# Side-chain substitutions in a nanobody designed against a TrmB domain protein

Target, a transcription regulator TrmB N-terminal domain-containing protein from Sulfolobaceae (possibly one domain of it): MNSLTGGFTEMRKNTPAKIMKLLESGPKSAGEIASVLNIQSKEVYPCVRRLVKWGFVEAEGTANLRIYRLTDKYYQFKEYAERANLSDAISELEKILKRKLTNDEIYALVWLRVRLWRQ

Starting nanobody: QVQLVESGGGLVRTGGSLRLSCAASGSKSKFYTFKWYRQAPGLQREWIATISFDSTTEYASSVEGRFTGSRENEETVYLYLNNLEPEDTAVYYCEVRDLITMKSYWGQGTQVTVSS

Here is the predicted structure of the unmutated complex.
């Protein structure tokens, strides 16, 4: 297990994908996520904050009892990230949502494609 | 229309260093992955480095530890070539892949020549 200083940058690149895959089996606290991934709880929080910002993860409860779960948005974006052409996927998502995707949402979609399933 | 401009090649002595750059322009997309290749005379083009859209880097074993890629911004990357040897003499090519359209674009190449 790497410390905060040794593994922090590498964890940010891969850990959000591991967290999302883990949460597909059900909601979990930061402590549970940390235990399964064999990392410190404080290494989990930056990752889940990014996932919450993207709308892929939502939190319930108070600070020490907080539970994280995947959202419908995550599953919708995941399905479209698997398409061969993201330009078409973006267009279809925008029709469904009846709005333009934000730059953060487009980044998240590209990130899902590259880091979750393909490189 | 995406246009690539490569630069930084030249003649250098063994043990020297160069910085190559690759700049992509002409598109509003900012989701590019850059790859560096090289081709020595009479040989096939060889992949040497990838600089992903999120700045993650990978290197071929032949250059790892000597070459370093970095991303300046969404449209520009560098490849630092250190401890150059005559075997590094080649034309160095940049490829950019637009991750939204899945289209790839190539530069014209920049010559690196390493003398003994």
């Amino acid at each position: 297990m790497n410390s905060l200083t040794g593994g922090f940058t590498e964890m940010r690149k891969n850990t959000p994908a591991k967290i999302m895959k883990l949460l597909e089996s059900g909601p979990k606290s930061a402590g549970e996520i940390a235990s399964v991934l064999n990392i410190q709880s404080k290494e989990v929080y930056p990752c889940v904050r990014r996932l919450v910002k993207w709308g892929f993860v939502e939190a319930e409860g108070t600070a020490n009892l907080r539970i994280y779960r995947l959202t419908d948005k995550y599953y919708q974006f995941k399905e479209y990230a698997e398409r061969a052409n993201l330009s078409d996927a973006i267009s279809e998502l925008e029709k469904i949502l009846k709005r333009k995707l934000t730059n953060d949402e487009i980044y998240a979609l590209v990130w899902l494609r590259v880091r979750l399933w393909r490189q | 229309q995406v246009q690539l401009v490569e630069s930084g090649g030249g003649l250098v002595r063994t043990g020297g260093s160069l910085r190559l750059s690759c700049a992509a322009s002409g598109s509003k997309s900012k989701f590019y992955t850059f790859k560096w290749y090289r081709q020595a005379p009479g040989l096939q083009r060889e992949w040497i480095a990838t600089i992903s859209f999120d700045s993650t880097t990978e290197y071929a074993s032949s250059v790892e530890g000597r070459f370093t890629g970095s991303r300046e911004n969404e449209e520009t990357v560098y490849l630092y070539l250190n401890n150059l040897e005559p075997e590094d003499t080649a034309v160095y090519y940049c490829e950019v892949r637009d991750l939204i359209t899945m289209k790839s674009y190539w530069g014209q190449g920049t010559q690196v020549t390493v003398s003994s």

The site was mostly helical. In the binder's CDR1, Phe31 packed against target Ile106, Tyr107 and Val110. In CDR2, Phe53 covered target Tyr107, Val110, Trp111 and Val114, while Asp54 and Thr56 engaged target Arg115. In CDR3, Leu99 met target Val110, and Ile100 lay against target Ser87 and Ile90, with a backbone hydrogen bond to Ser87.

Numbering runs sequentially along each chain and follows no antibody scheme. All structures and outcomes were computed, and no binder was made or tested.

## M102F

With M102F, predicted binding was essentially unchanged. In CDR3, Met102 had only grazed target Ala84 and Arg113. The phenylalanine packed against both and against Asn85, but the added contact brought no clear benefit and was not kept.

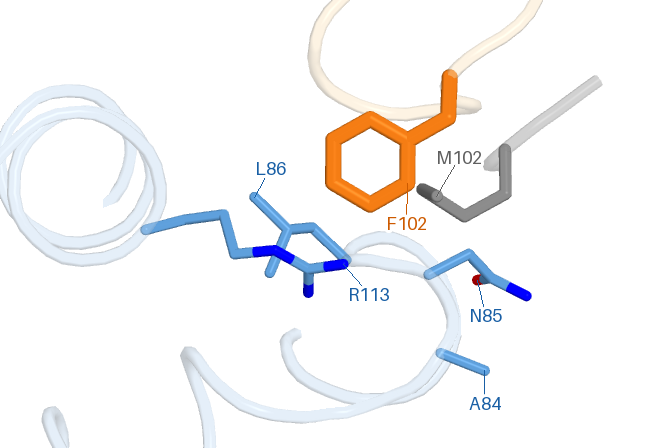
M102F beside target Ala84, Asn85 and Arg113, with the old side chain gray, the new one orange and target residues blue. Only one of the repeated predictions is pictured each time, with dashes for its possible hydrogen bonds; a bond that most other predictions lack is treated as absent in the text.

## F53V

F53V ranked worse. Phe53 had spanned four hydrophobic target residues, whereas the valine variant could not be placed reliably on the target. A short side chain probably left too much of this patch uncovered.

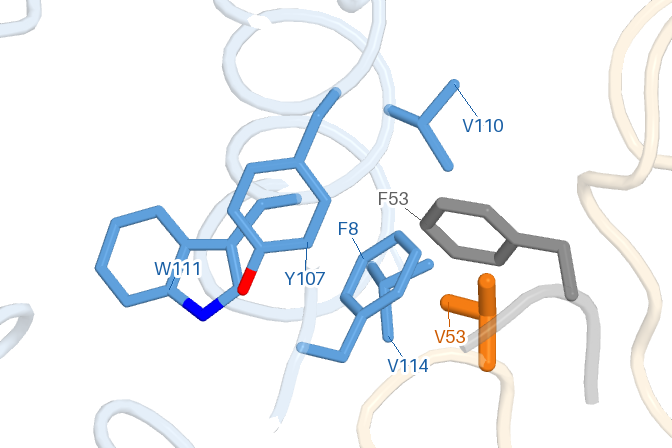
F53V with target Tyr107, Val110, Trp111 and Val114.

## M102E

M102E gave a better predicted binder and became the best design so far. The glutamate replaced methionine's marginal contacts with a salt bridge to target Arg113. Since phenylalanine had made no difference, complementary charge appeared to matter more here than packing.

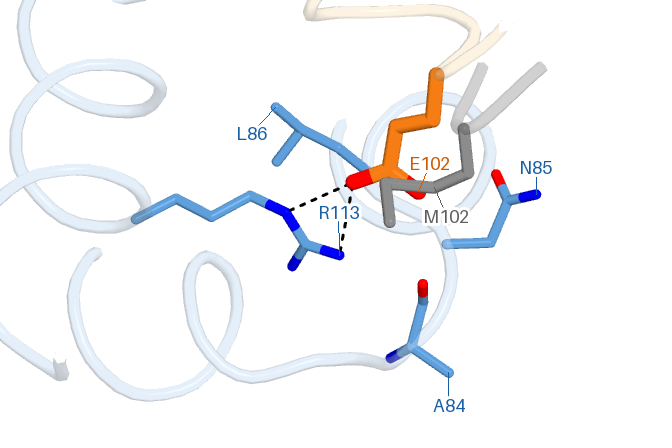
M102E near target Ala84, Asn85 and Arg113.

## F31I

Predicted binding was much stronger with F31I, which was carried forward alongside Glu102. In the preceding design, Phe31 touched only target Ile106 and Tyr107; isoleucine also reached Val110. Binder Ile100 gained contact with target Ile106, and Glu102 formed a second salt bridge, to target Arg118. Packing of binder Thr56 on target Lys13 and of Ile100 on Ser87 was lost. A smaller aliphatic side chain may have let the neighboring loops settle more favorably.

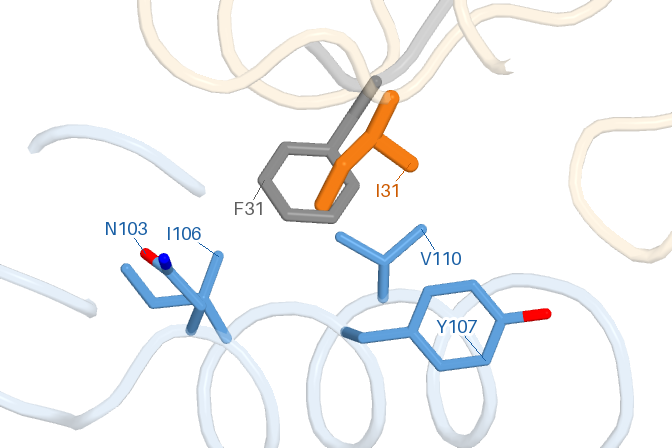
F31I with target Ile106, Tyr107 and Val110.

## T56G

T56G was predicted to be harmless, though no improvement, and was not adopted. Glycine gave up the threonine's hydrogen bond to target Arg115 and made no consistent contact. The binder shifted, and its Glu58 lost a salt bridge to target Lys13. Both interactions therefore seemed dispensable.

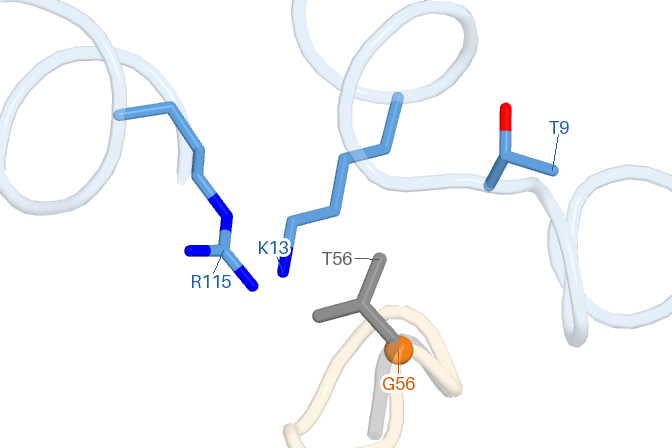
T56G near target Thr9, Lys13 and Arg115.

## D54N

The D54N variant was far less likely to bind, by the model. Asp54 had formed a salt bridge with target Arg115, but asparagine only brushed Arg115 and Tyr107. The Thr56 hydrogen bond and Glu58 salt bridge also disappeared, while Ile100 gained contact with target Val110. Asparagine is close to aspartate in size, and T56G had tolerated the same two secondary losses, so the missing charge was the likeliest cause.

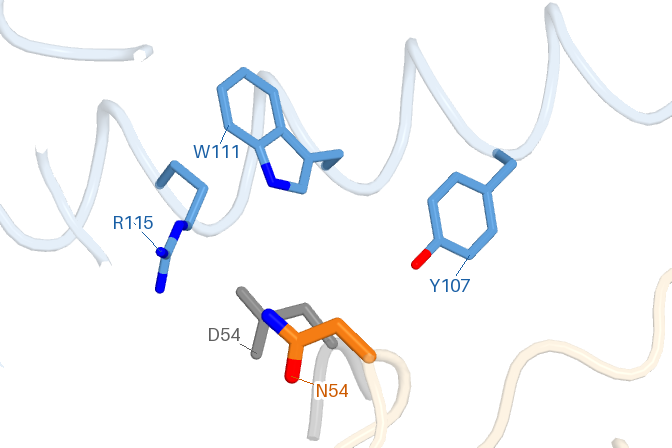
D54N with target Tyr107, Trp111 and Arg115.

## L99Y

L99Y ranked far worse. Tyrosine kept the leucine's contact with target Val110 and added Val114, and binder Thr56 packed on target Lys13. However, binder Glu58 now lay near target Glu10, a like charge. The larger ring may have nudged the binder into a less favorable position despite touching more of the target.

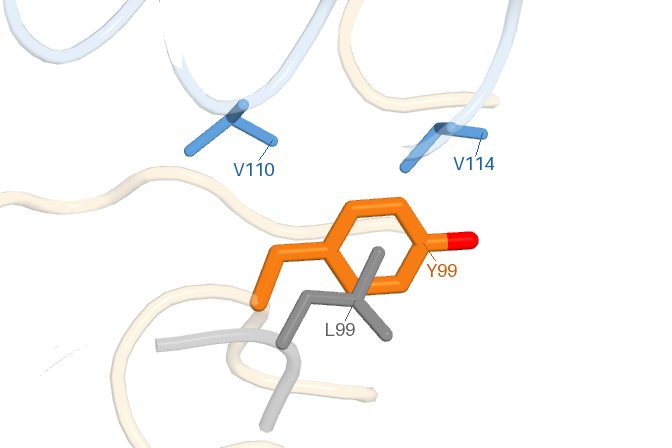
L99Y beside target Val110 and Val114.

## D54Y

D54Y made predicted binding much weaker. It removed the carboxylate that had paired with target Arg115, and no dependable binding pose emerged. As with asparagine, loss of charge was a plausible cause, perhaps compounded by bulk.

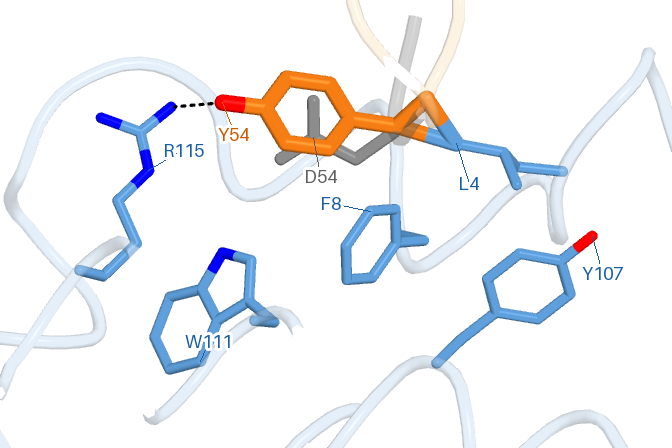
D54Y with target Phe8, Tyr107, Trp111 and Arg115.

## I31L

I31L ranked about level with the best design so far, which kept Ile31. Leucine touched the same target residues, Ile106, Tyr107 and Val110. Binder Thr56 gained contact with target Lys13, while Ile100 lost contact with target Ile106. The branching of the side chain at position 31 apparently mattered little.

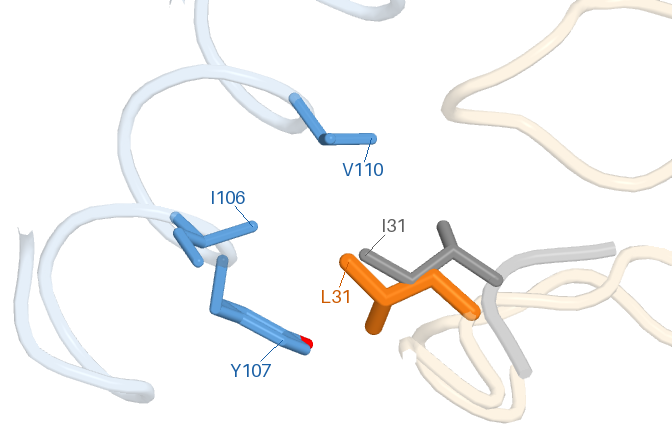
I31L against target Ile106, Tyr107 and Val110.

## T57N

T57N had no clear effect on predicted binding and was set aside. Neither residue at this CDR2 position held a stable contact with the target, consistent with a peripheral role, although neighboring Thr56 came to rest on target Lys13.

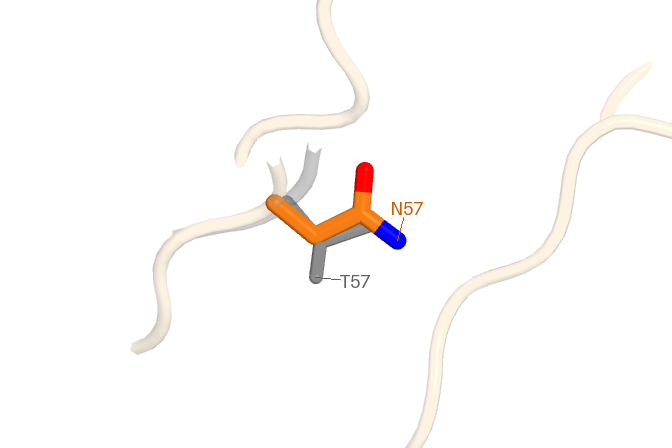
T57N, with no target residue near enough to be drawn.

## T56Y

T56Y was predicted to be helpful and joined Ile31 and Glu102 in the best design so far. In place of the threonine's hydrogen bond to target Arg115, tyrosine packed against target Thr9 and Lys13 and hydrogen-bonded to the Lys13 backbone. It seemed to trade an expendable interaction for a more useful one, with a ring for packing and the reach to engage another helix.

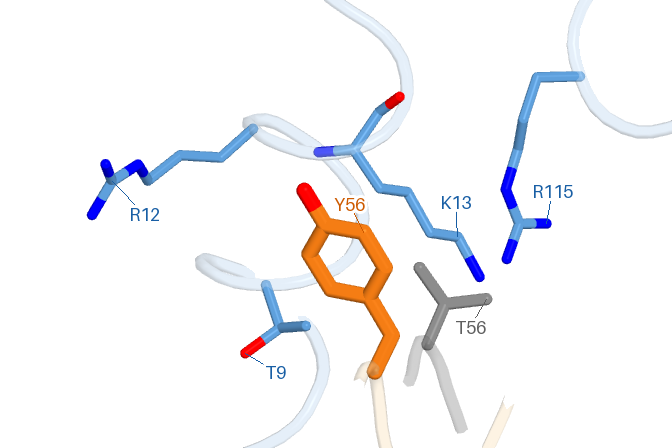
T56Y with target Thr9, Arg12, Lys13 and Arg115.

## L99I

L99I yielded a poorer predicted binder. Isoleucine packed on target Val110 as leucine had, but neighboring Ile100 lost its backbone hydrogen bond to target Ser87 and its contact with Ile106, gaining packing on Ser87 and Val110. Branching closer to the backbone may have disturbed CDR3. Together with L99Y, this suggested that position 99 was sensitive to shape.

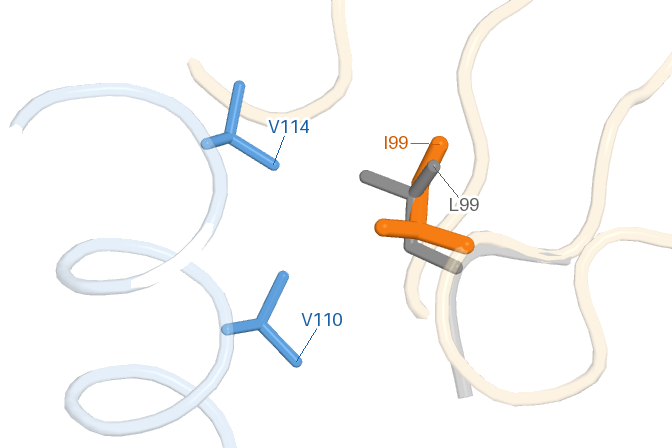
L99I beside target Val110 and Val114.

## I31V

Predicted binding barely changed with I31V, and Ile31 was retained. Valine kept the contact with target Val110 but no longer reached Ile106 or Tyr107. All three aliphatic residues tried here touched Val110 and fared similarly, so that contact, or simply the absence of the bulky ring, may have been what counted.

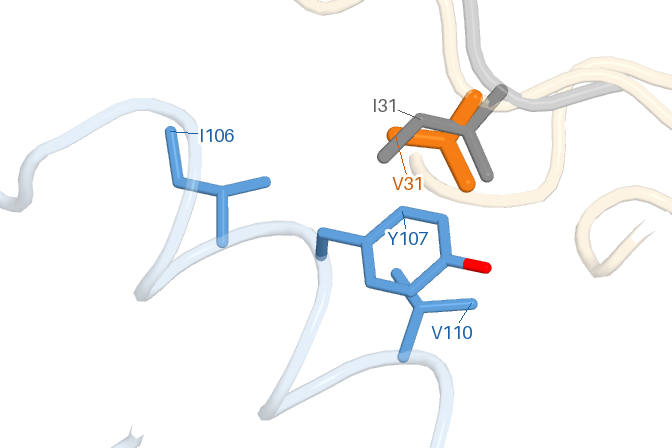
I31V with target Ile106, Tyr107 and Val110.

## F53I

F53I was predicted to be very harmful. The phenylalanine's packing on target Tyr107, Val110, Trp111 and Val114 gave way to a complex that could not be modelled with confidence. As with valine, hydrophobicity alone seemed insufficient without the broad aromatic ring.

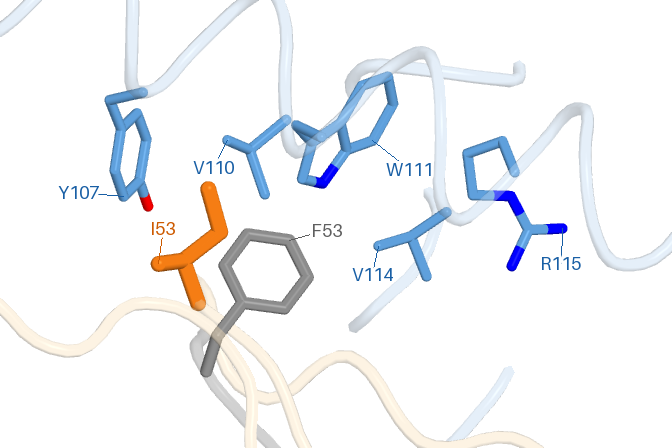
F53I near target Tyr107, Val110, Trp111 and Val114.

## E58W

E58W ranked worse. At this stage Glu58, in CDR2, made only glancing contact with target Lys13, and so did tryptophan. The contacts did not explain the decline.

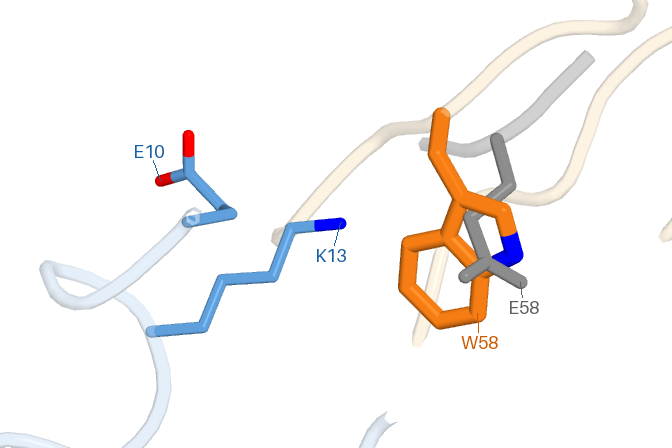
E58W near target Glu10 and Lys13.

## F53Q

F53Q left the nanobody much less likely to bind, by the model. Glutamine packed on target Tyr107 and made a backbone hydrogen bond with it, but lost the phenylalanine's contacts with Val110, Trp111 and Val114. One polar interaction apparently could not replace coverage of the hydrophobic patch.

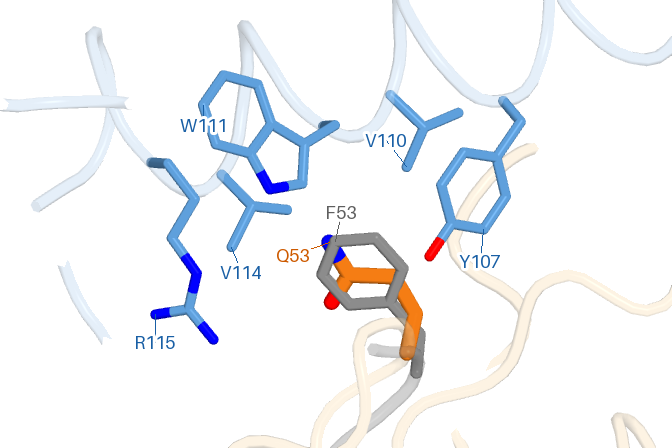
F53Q with target Tyr107, Val110, Trp111 and Val114.

## The final design and the target's preferences

The best design overall was F31I+T56Y+M102E, which ranked far better than the start and had a confidently predicted interface.

Final nanobody: QVQLVESGGGLVRTGGSLRLSCAASGSKSKIYTFKWYRQAPGLQREWIATISFDSYTEYASSVEGRFTGSRENEETVYLYLNNLEPEDTAVYYCEVRDLITEKSYWGQGTQVTVSS

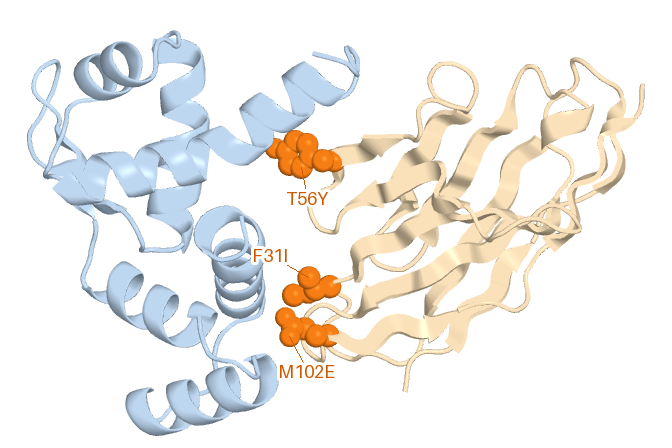
The final complex, with the target pale blue, the binder pale orange and the side chains that differ from the start as orange spheres.

The predictions favored a hydrophobic center built around target Val110. This called for the aromatic Phe53, a branched aliphatic residue at binder position 31 (isoleucine, leucine or valine), and leucine at 99. Binder Ile100 added packing and a backbone hydrogen bond to target Ser87, though it was never varied.

Around that center, the predictions favored acidic side chains facing the target's arginines: Asp54 for Arg115, and Glu102 for Arg113 and Arg118. Tyrosine at binder position 56 extended the interface to target Thr9 and Lys13, whereas position 57 appeared to contribute little.

The changes to avoid, by the model, were an aliphatic or polar replacement for Phe53, loss of the charge at 54, a return to phenylalanine at 31, tyrosine or isoleucine at 99, and tryptophan at 58.